# Shaping a nanobody against the sulfur carrier protein ThiS

Target, ThiS from a Gemmatimonadaceae bacterium: MMERAVSPDGVIPVVNGEERTVAAGSTIGDLLRELSVSADAVVVEHNREIVRDRTRLDSMVLATGDSVEIVHFVGGG

Starting nanobody: QVQLVESGGGLVQVGGSLRLSCVVSGSISDLLLMGWYRQAPGKRREMVADIFDTGVANYAGSVKGRFTISRDNAKKTSYLQMNNVKPEDTGVYYCRLYSDGDYWGQGTQVTVSS

Predicted structure:
Amino acid sequence: MMERAVSPDGVIPVVNGEERTVAAGSTIGDLLRELSVSADAVVVEHNREIVRDRTRLDSMVLATGDSVEIVHFVGGG
Amino acid sequence: QVQLVESGGGLVQVGGSLRLSCVVSGSISDLLLMGWYRQAPGKRREMVADIFDTGVANYAGSVKGRFTISRDNAKKTSYLQMNNVKPEDTGVYYCRLYSDGDYWGQGTQVTVSS
């Protein structure tokens, strides 16, 4: 069965292993804000590569199928 | 090869202070997230504190106000300052580093005696 198409204004990254619909043109920075997560308090992996320069998060546009891992130690358990 | 070496553990009196150090060696360019865990006899390993490369730090409720995590990026070192220690703080303290991998130290024993 084909995945139901998202509207032209939405994309579906996979965030911490779960699909999440976000508006087209959304950046990783936008995603973090939607999740109420400070970029200074996490490490982000985008498509299995660590985003070492946090200033890039606001320019990295998400696409359907992108893998985003948001990493922090606190709350594990 | 990345290695984490803890030091500064030992015997400390209740109410006393102790400072743990964790030195990172090997081929690693960034120290993104550093942390300290501890394991008491018969208990699960638990997070004590962590600190991001940005300087943002977090603490377990049981140590907040008594312990302080810090880091010196030039020395590739994290520190755990333990003040007003309690018997419950006894255990093996492990350094953790998350960067291009997830790394653990071998642990250093802290024993709080009355």
């Amino acid at each position: 069965m084909m995945e139901r198409a998202v509207s032209p204004d939405g994309v579906i990254p996979v965030v911490n292993g779960e699909e999440r619909t976000v508006a087209a043109g959304s950046t990783i920075g936008d995603l973090l804000r939607e999740l109420s997560v400070s970029a200074d308090a996490v490490v982000v992996e985008h498509n299995r590569e660590i985003v070492r320069d946090r200033t890039r998060l606001d320019s990295m546009v998400l696409a359907t199928g992108d893998s985003v891992e948001i990493v922090h130690f606190v709350g594990g358990g | 090869q990345v290695q984490l070496v803890e030091s500064g553990g030992g015997l400390v009196q209740v109410g006393g202070s102790l400072r743990l150090s964790c030195v990172v060696s090997g081929s690693i360019s960034d120290l993104l997230l550093m942390g300290w865990y501890r394991q008491a006899p018969g208990k699960r390993r638990e997070m004590v504190a962590d600190i991001f490369d940005t300087g943002v730090a977090n603490y377990a409720g049981s140590v907040k106000g008594r312990f302080t995590i810090s880091r010196d990026n030039a020395k590739k070192t994290s520190y755990l300052q333990m003040n007003n220690v309690k018997p419950e703080d006894t255990g093996v303290y492990y350094c953790r580093l998350y960067s291009d991998g997830d790394y653990w130290g071998q642990g250093t024993q802290v024993t709080v005696s009355s």

Residues are numbered sequentially along each chain, not by an antibody scheme. All structures and outcomes here came from a prediction model, and real binding may differ.

The site on ThiS combined strand residues Val43, Glu45 and Val71 with helix residue Arg54 and the loop residues Asp40 to Val42, Ile50, Arg52 and His72 to Gly76.

In the starting nanobody's first binding loop, CDR1, Asp30 formed a salt bridge with target Arg52, Leu32 lay against target Val43 and Ile50, and Leu33 met target His72 and Phe73. In CDR2, Phe52, Thr54 and Val56 covered the target's Asp40 to Val43 stretch, Asp53 paired with target Arg54, and Asp50 touched target Phe73. From CDR3, Arg96 and Tyr98 also reached that phenylalanine, while framework Met47 rested on target Val74.

Each candidate was compared with the reference, the best design up to that point.

## 1. R96S

Replacing Arg96 in the binder's CDR3 with serine decreased predicted affinity. The arginine had rested against target Phe73, and without it the nanobody could not be placed with confidence. Arginine can lay its long chain and flat guanidinium group along an aromatic ring, which serine probably could not imitate. The starting design remained the reference.

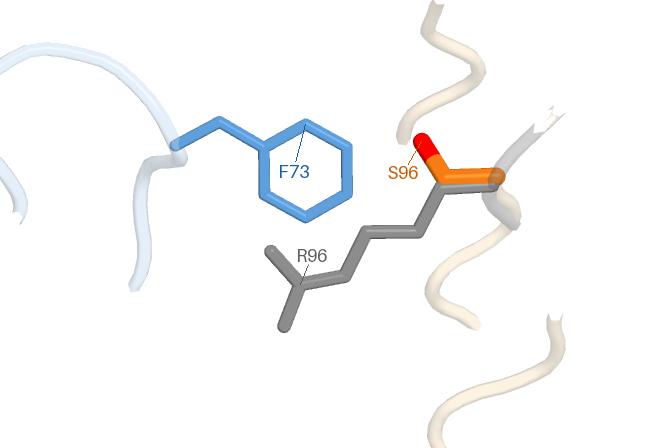
R96S laid onto the earlier pose, with the old side chain in gray, the new one in orange and target Phe73 in blue. Dashes in these pictures mark polar contacts in a single prediction; the text follows the consensus of the predictions, so the two can differ.

## 2. D50Q

Predicted affinity decreased with D50Q, in CDR2. Binder Asp50 had touched target Phe73, whereas the glutamine candidate gave no reliable binding arrangement. Glutamine is longer and uncharged, and either difference could have mattered. Aspartate was retained.

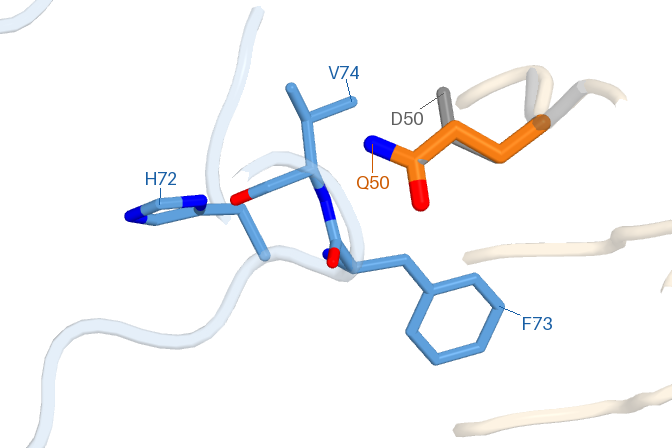
D50Q laid onto the earlier pose, beside target His72, Phe73 and Val74.

## 3. S29Y

The CDR1 mutation S29Y increased predicted affinity. Binder Ser29 had made no consistent contact, but tyrosine reached target Arg52 and packed against it. The larger side chain probably helped by covering surface that serine had left exposed. This candidate became the reference.

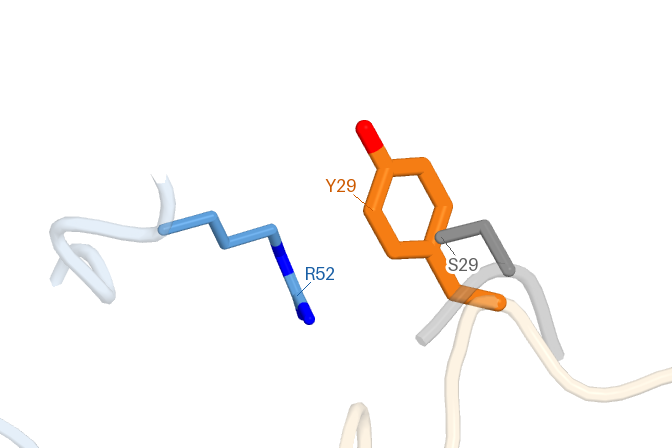
S29Y with target Arg52.

## 4. I28V, M34V, F52Y and V56Y

Together, I28V and M34V in CDR1 and F52Y and V56Y in CDR2 raised predicted affinity. The CDR1 contacts changed little: binder position 28 still had no stable partner, and position 34 still only grazed target Phe73.

Binder Tyr52 preserved the phenylalanine's packing against target Ala41, Val42 and Val43, lost that against His72, and added a hydrogen bond to the Ala41 backbone. Binder Tyr56 touched target Ala41 but, unlike valine, not Asp40. Elsewhere, binder Tyr37 came against target Phe73.

The hydrogen bond was a plausible contributor, since tyrosine adds a hydroxyl without giving up the ring, but no mutation could be credited individually. All four were carried forward.

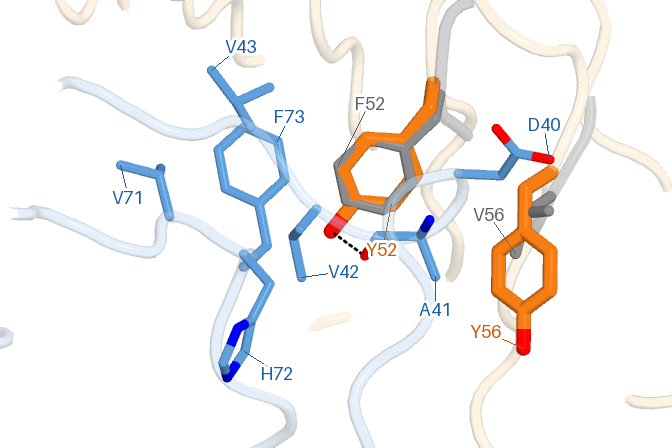
F52Y and V56Y with target Asp40 to Val43 and Val71 to Phe73.

## 5. R96Y

With R96Y in CDR3, predicted affinity fell. Tyrosine found no lasting contact where arginine had met target Phe73, and binder Tyr37 and Asp50 lost their contacts with that ring too. Bulk alone was apparently no substitute for arginine's flexibility, reach or charge. The reference kept Arg96.

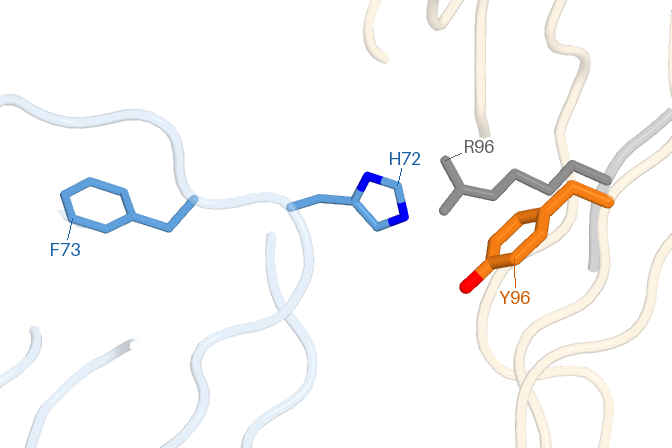
R96Y near target His72 and Phe73.

## 6. S99E

Introducing S99E into CDR3 increased predicted affinity. Binder Ser99 had only brushed target Ile50, whereas glutamate formed a salt bridge with target Arg52. Binder Tyr56 also gained contact with target Asp40.

In exchange, binder Asp30 lost its bridge to target Arg52, and binder Tyr37 and Tyr98 stopped packing against target Phe73 and Val43, respectively. The net gain suggested that Glu99 was better placed than Asp30 to meet the arginine's positive charge. The mutation joined the reference.

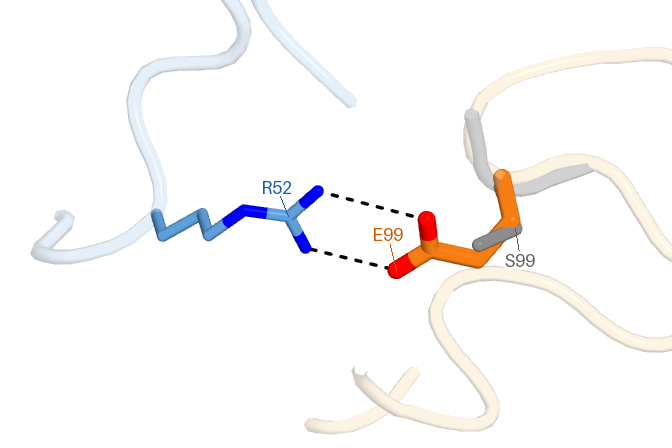
S99E with target Arg52.

## 7. Y29L

Predicted affinity was essentially unchanged by Y29L in CDR1. Leucine lay against target Arg52 as tyrosine had, and binder Tyr98 gained packing against target Glu45. Position 29 therefore seemed to need enough bulk to reach the arginine, though not necessarily a ring or hydroxyl. The reference retained Tyr29.

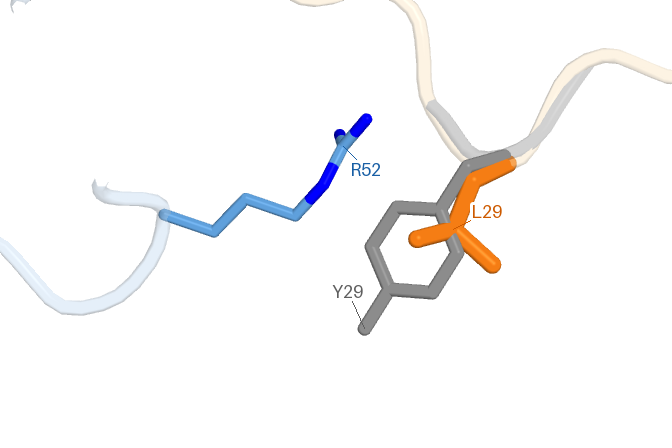
Y29L beside target Arg52.

## 8. L33S

L33S, in CDR1, caused a large decrease in predicted affinity. Binder Leu33 had packed against target Phe73. With serine, the nanobody adopted a different pose, in which this residue made only glancing contact with target Arg56. Leucine's hydrophobic fit against the ring had probably helped to set the binder's orientation. The candidate was discarded.

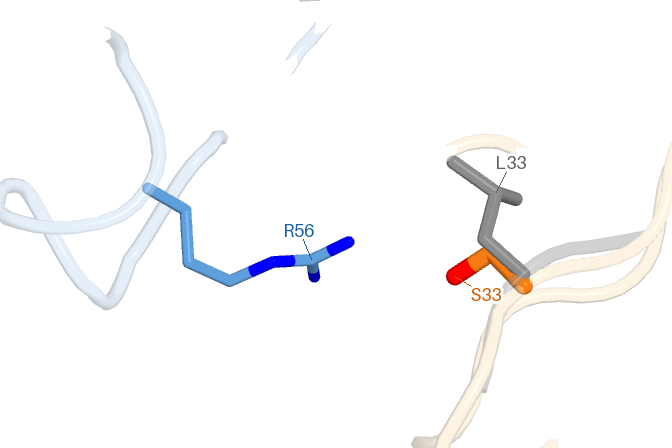
L33S and target Arg56, with the old binder laid onto the new pose.

## 9. L32I, Y52F, D53S and E99S

Combining L32I in CDR1, Y52F and D53S in CDR2, and E99S in CDR3 sharply decreased predicted affinity. No dependable pose emerged, so only the former contacts offered clues. Binder Leu32 had covered target Val43 and Ile50, and Tyr52 had hydrogen-bonded to the target's Ala41 backbone. Binder Asp53 and Glu99 had paired with target Arg54 and Arg52, respectively.

The mutations altered hydrophobic branching, removed a hydroxyl and took away negative charges all at once, so their shares of the loss could not be separated. None was kept.

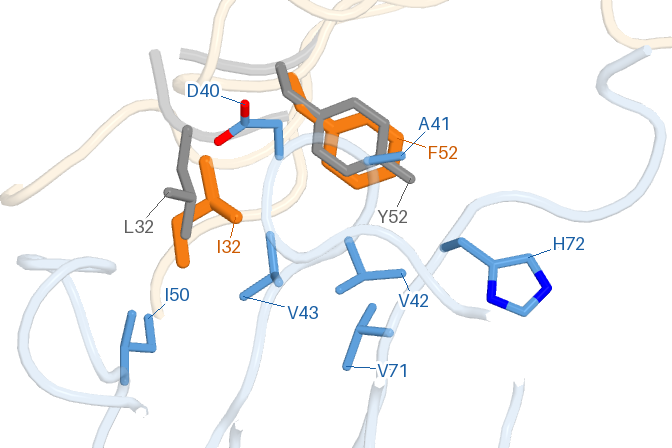
Y52F and L32I laid onto the earlier pose, with target residues including Ala41, Val42, Val43 and Ile50.

## 10. Y98H

Predicted affinity dropped steeply with the CDR3 mutation Y98H. Like tyrosine, histidine hydrogen-bonded to target Glu45 and packed against target Val71 and Phe73, although binder Tyr56 lost contact with target Asp40. These contacts did not explain so large a decrease. Perhaps the smaller, more polar ring suited its hydrophobic neighbours less well. Tyr98 stayed in the reference.

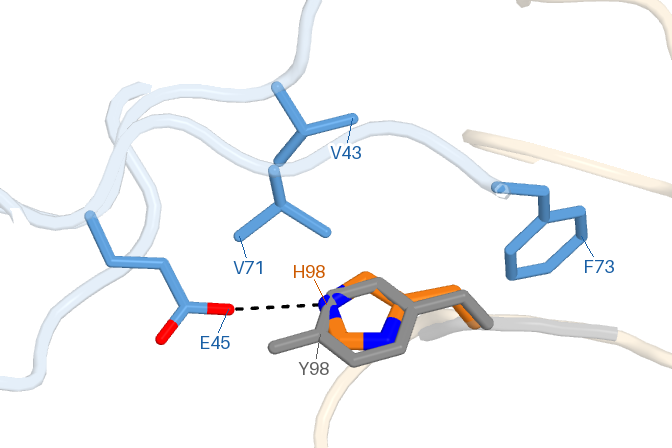
Y98H among target Val43, Glu45, Val71 and Phe73.

## 11. D50S

The D50S candidate, altered in CDR2, showed decreased predicted affinity. Serine still touched target Phe73, while binder Leu33 gained contact with target Val43, and binder Met47 with target Phe73 and Val74. The contacts thus left the loss unexplained. Since glutamine had also fared worse, aspartate's charge or particular shape may have mattered. The reference was unchanged.

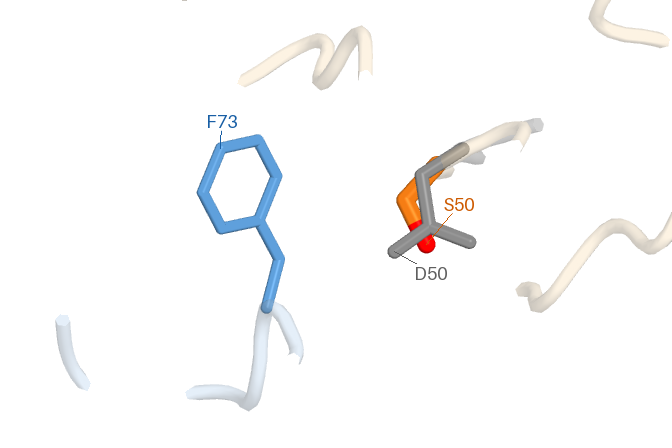
D50S with target Phe73.

## 12. D100E

Lengthening an acidic CDR3 side chain through D100E increased predicted affinity. Binder Asp100 had lacked a steady partner, but glutamate formed a salt bridge with target Arg52, alongside binder Glu99. Because the charge was the same, the extra methylene group probably supplied the necessary reach. This candidate became the reference.

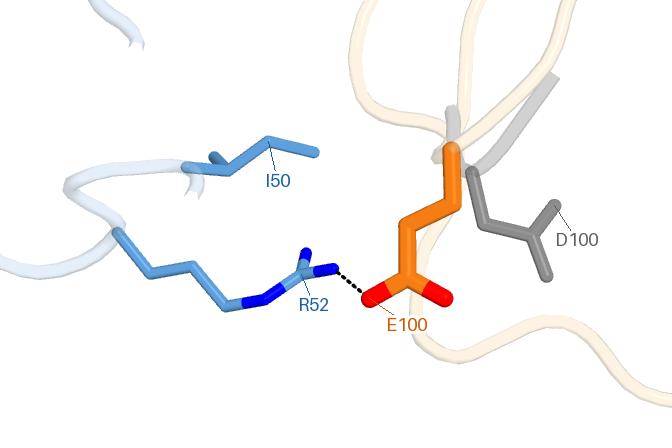
D100E with target Ile50 and Arg52.

## 13. T54V

In CDR2, T54V lowered predicted affinity. Valine preserved threonine's packing against target Asp40 and Arg54, but the hydrogen bond to the Asp40 backbone disappeared. These side chains have nearly the same shape, with a methyl in place of a hydroxyl, so the missing bond was the likely cause. Binder Thr54 was retained.

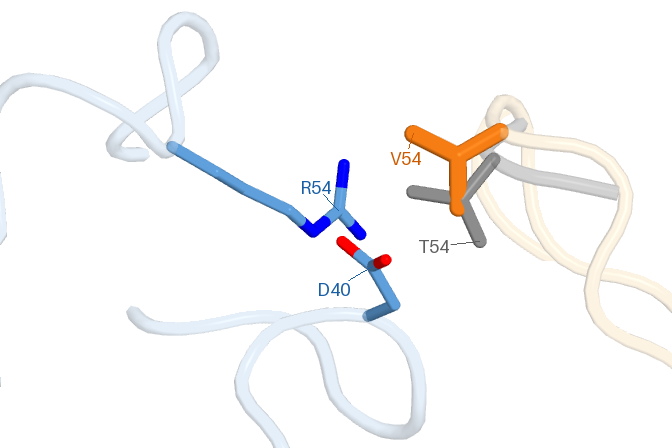
T54V with target Asp40 and Arg54.

## 14. R96V

A large decrease in predicted affinity followed R96V in CDR3. Where arginine had supported a pose against target Phe73, valine left the binder's placement uncertain. Small polar, aromatic and branched hydrophobic replacements had all fallen short, suggesting a need for arginine's length or charge. The mutation was dropped.

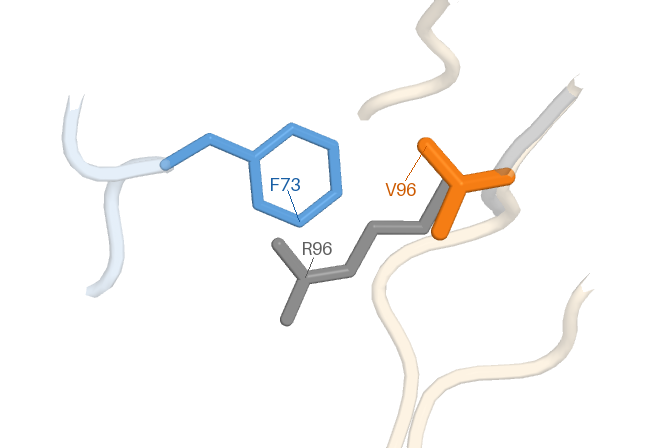
R96V laid onto the earlier pose, beside target Phe73.

## 15. E100Y

E100Y, in CDR3, greatly decreased predicted affinity. Tyrosine packed against target Ile50 and Arg52 and hydrogen-bonded to that arginine, but the salt bridge was gone. The new contacts apparently could not replace a negative charge held within reach of the arginine. The reference kept Glu100.

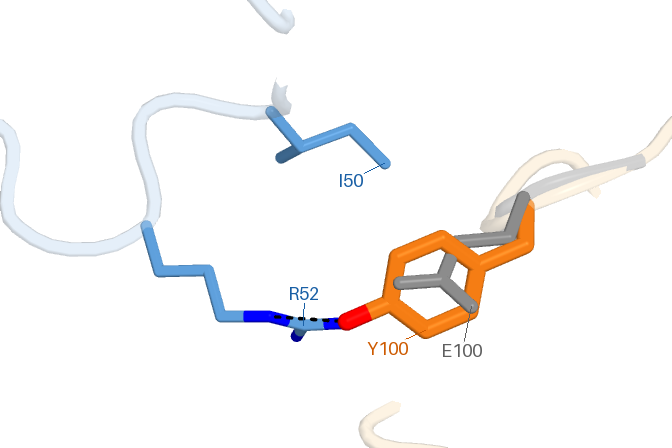
E100Y beside target Ile50 and Arg52.

## 16. G35Q

Predicted affinity decreased markedly with G35Q in CDR1. Binder Gly35 had just skimmed target Phe73, and glutamine made no stable contact. Binder Leu33 and Arg96 lost their hold on that ring, and binder Met47 left target Gly75. Instead, binder Met47 and Asn58 packed against Phe73, while binder Tyr52 hydrogen-bonded to its backbone. Glycine, having no side chain, had probably left room for the original arrangement around the ring. It was retained.

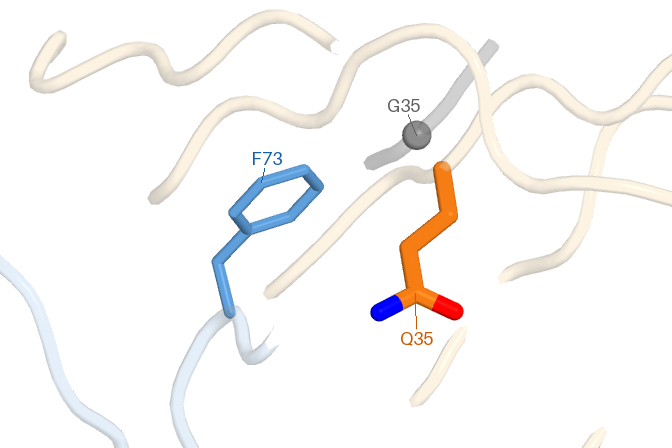
G35Q near target Phe73.

## The resulting design

Candidate 12 was the best overall, with far higher predicted affinity than the start and a confidently modelled interface. It carried I28V, S29Y, M34V, F52Y, V56Y, S99E and D100E.

Final nanobody: QVQLVESGGGLVQVGGSLRLSCVVSGSVYDLLLVGWYRQAPGKRREMVADIYDTGYANYAGSVKGRFTISRDNAKKTSYLQMNNVKPEDTGVYYCRLYEEGDYWGQGTQVTVSS

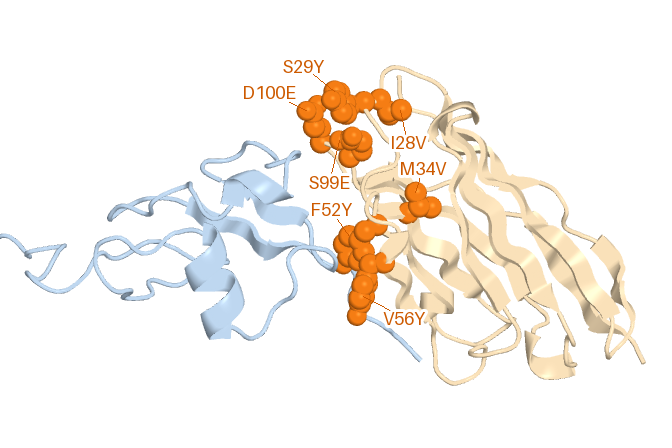
The whole final complex, with the target in pale blue, the binder in pale orange and side chains that differ from the start as orange spheres.

## What ThiS asked of a binder

Around target Phe73, the predictions favored the nanobody's original residues: hydrophobic Leu33, acidic Asp50, long, positively charged Arg96 and aromatic Tyr98, which also hydrogen-bonded to target Glu45. Binder Gly35 appeared to leave them room.

At target Arg52, they favored glutamates at binder positions 99 and 100, with tyrosine or leucine at position 29 for packing. Along target Asp40 to Val43, the preferred design combined packing with hydrogen bonds to the backbone, through binder Thr54 and Tyr52. Binder Tyr52, Tyr56, hydrophobic Leu32 and acidic Asp53 all belonged to this interface, but were tested only in combination.

The predictions argued against disturbing the residues around target Phe73, putting bulk at binder position 35, removing the hydroxyl of binder Thr54, or trading the salt bridge of binder Glu100 for aromatic packing.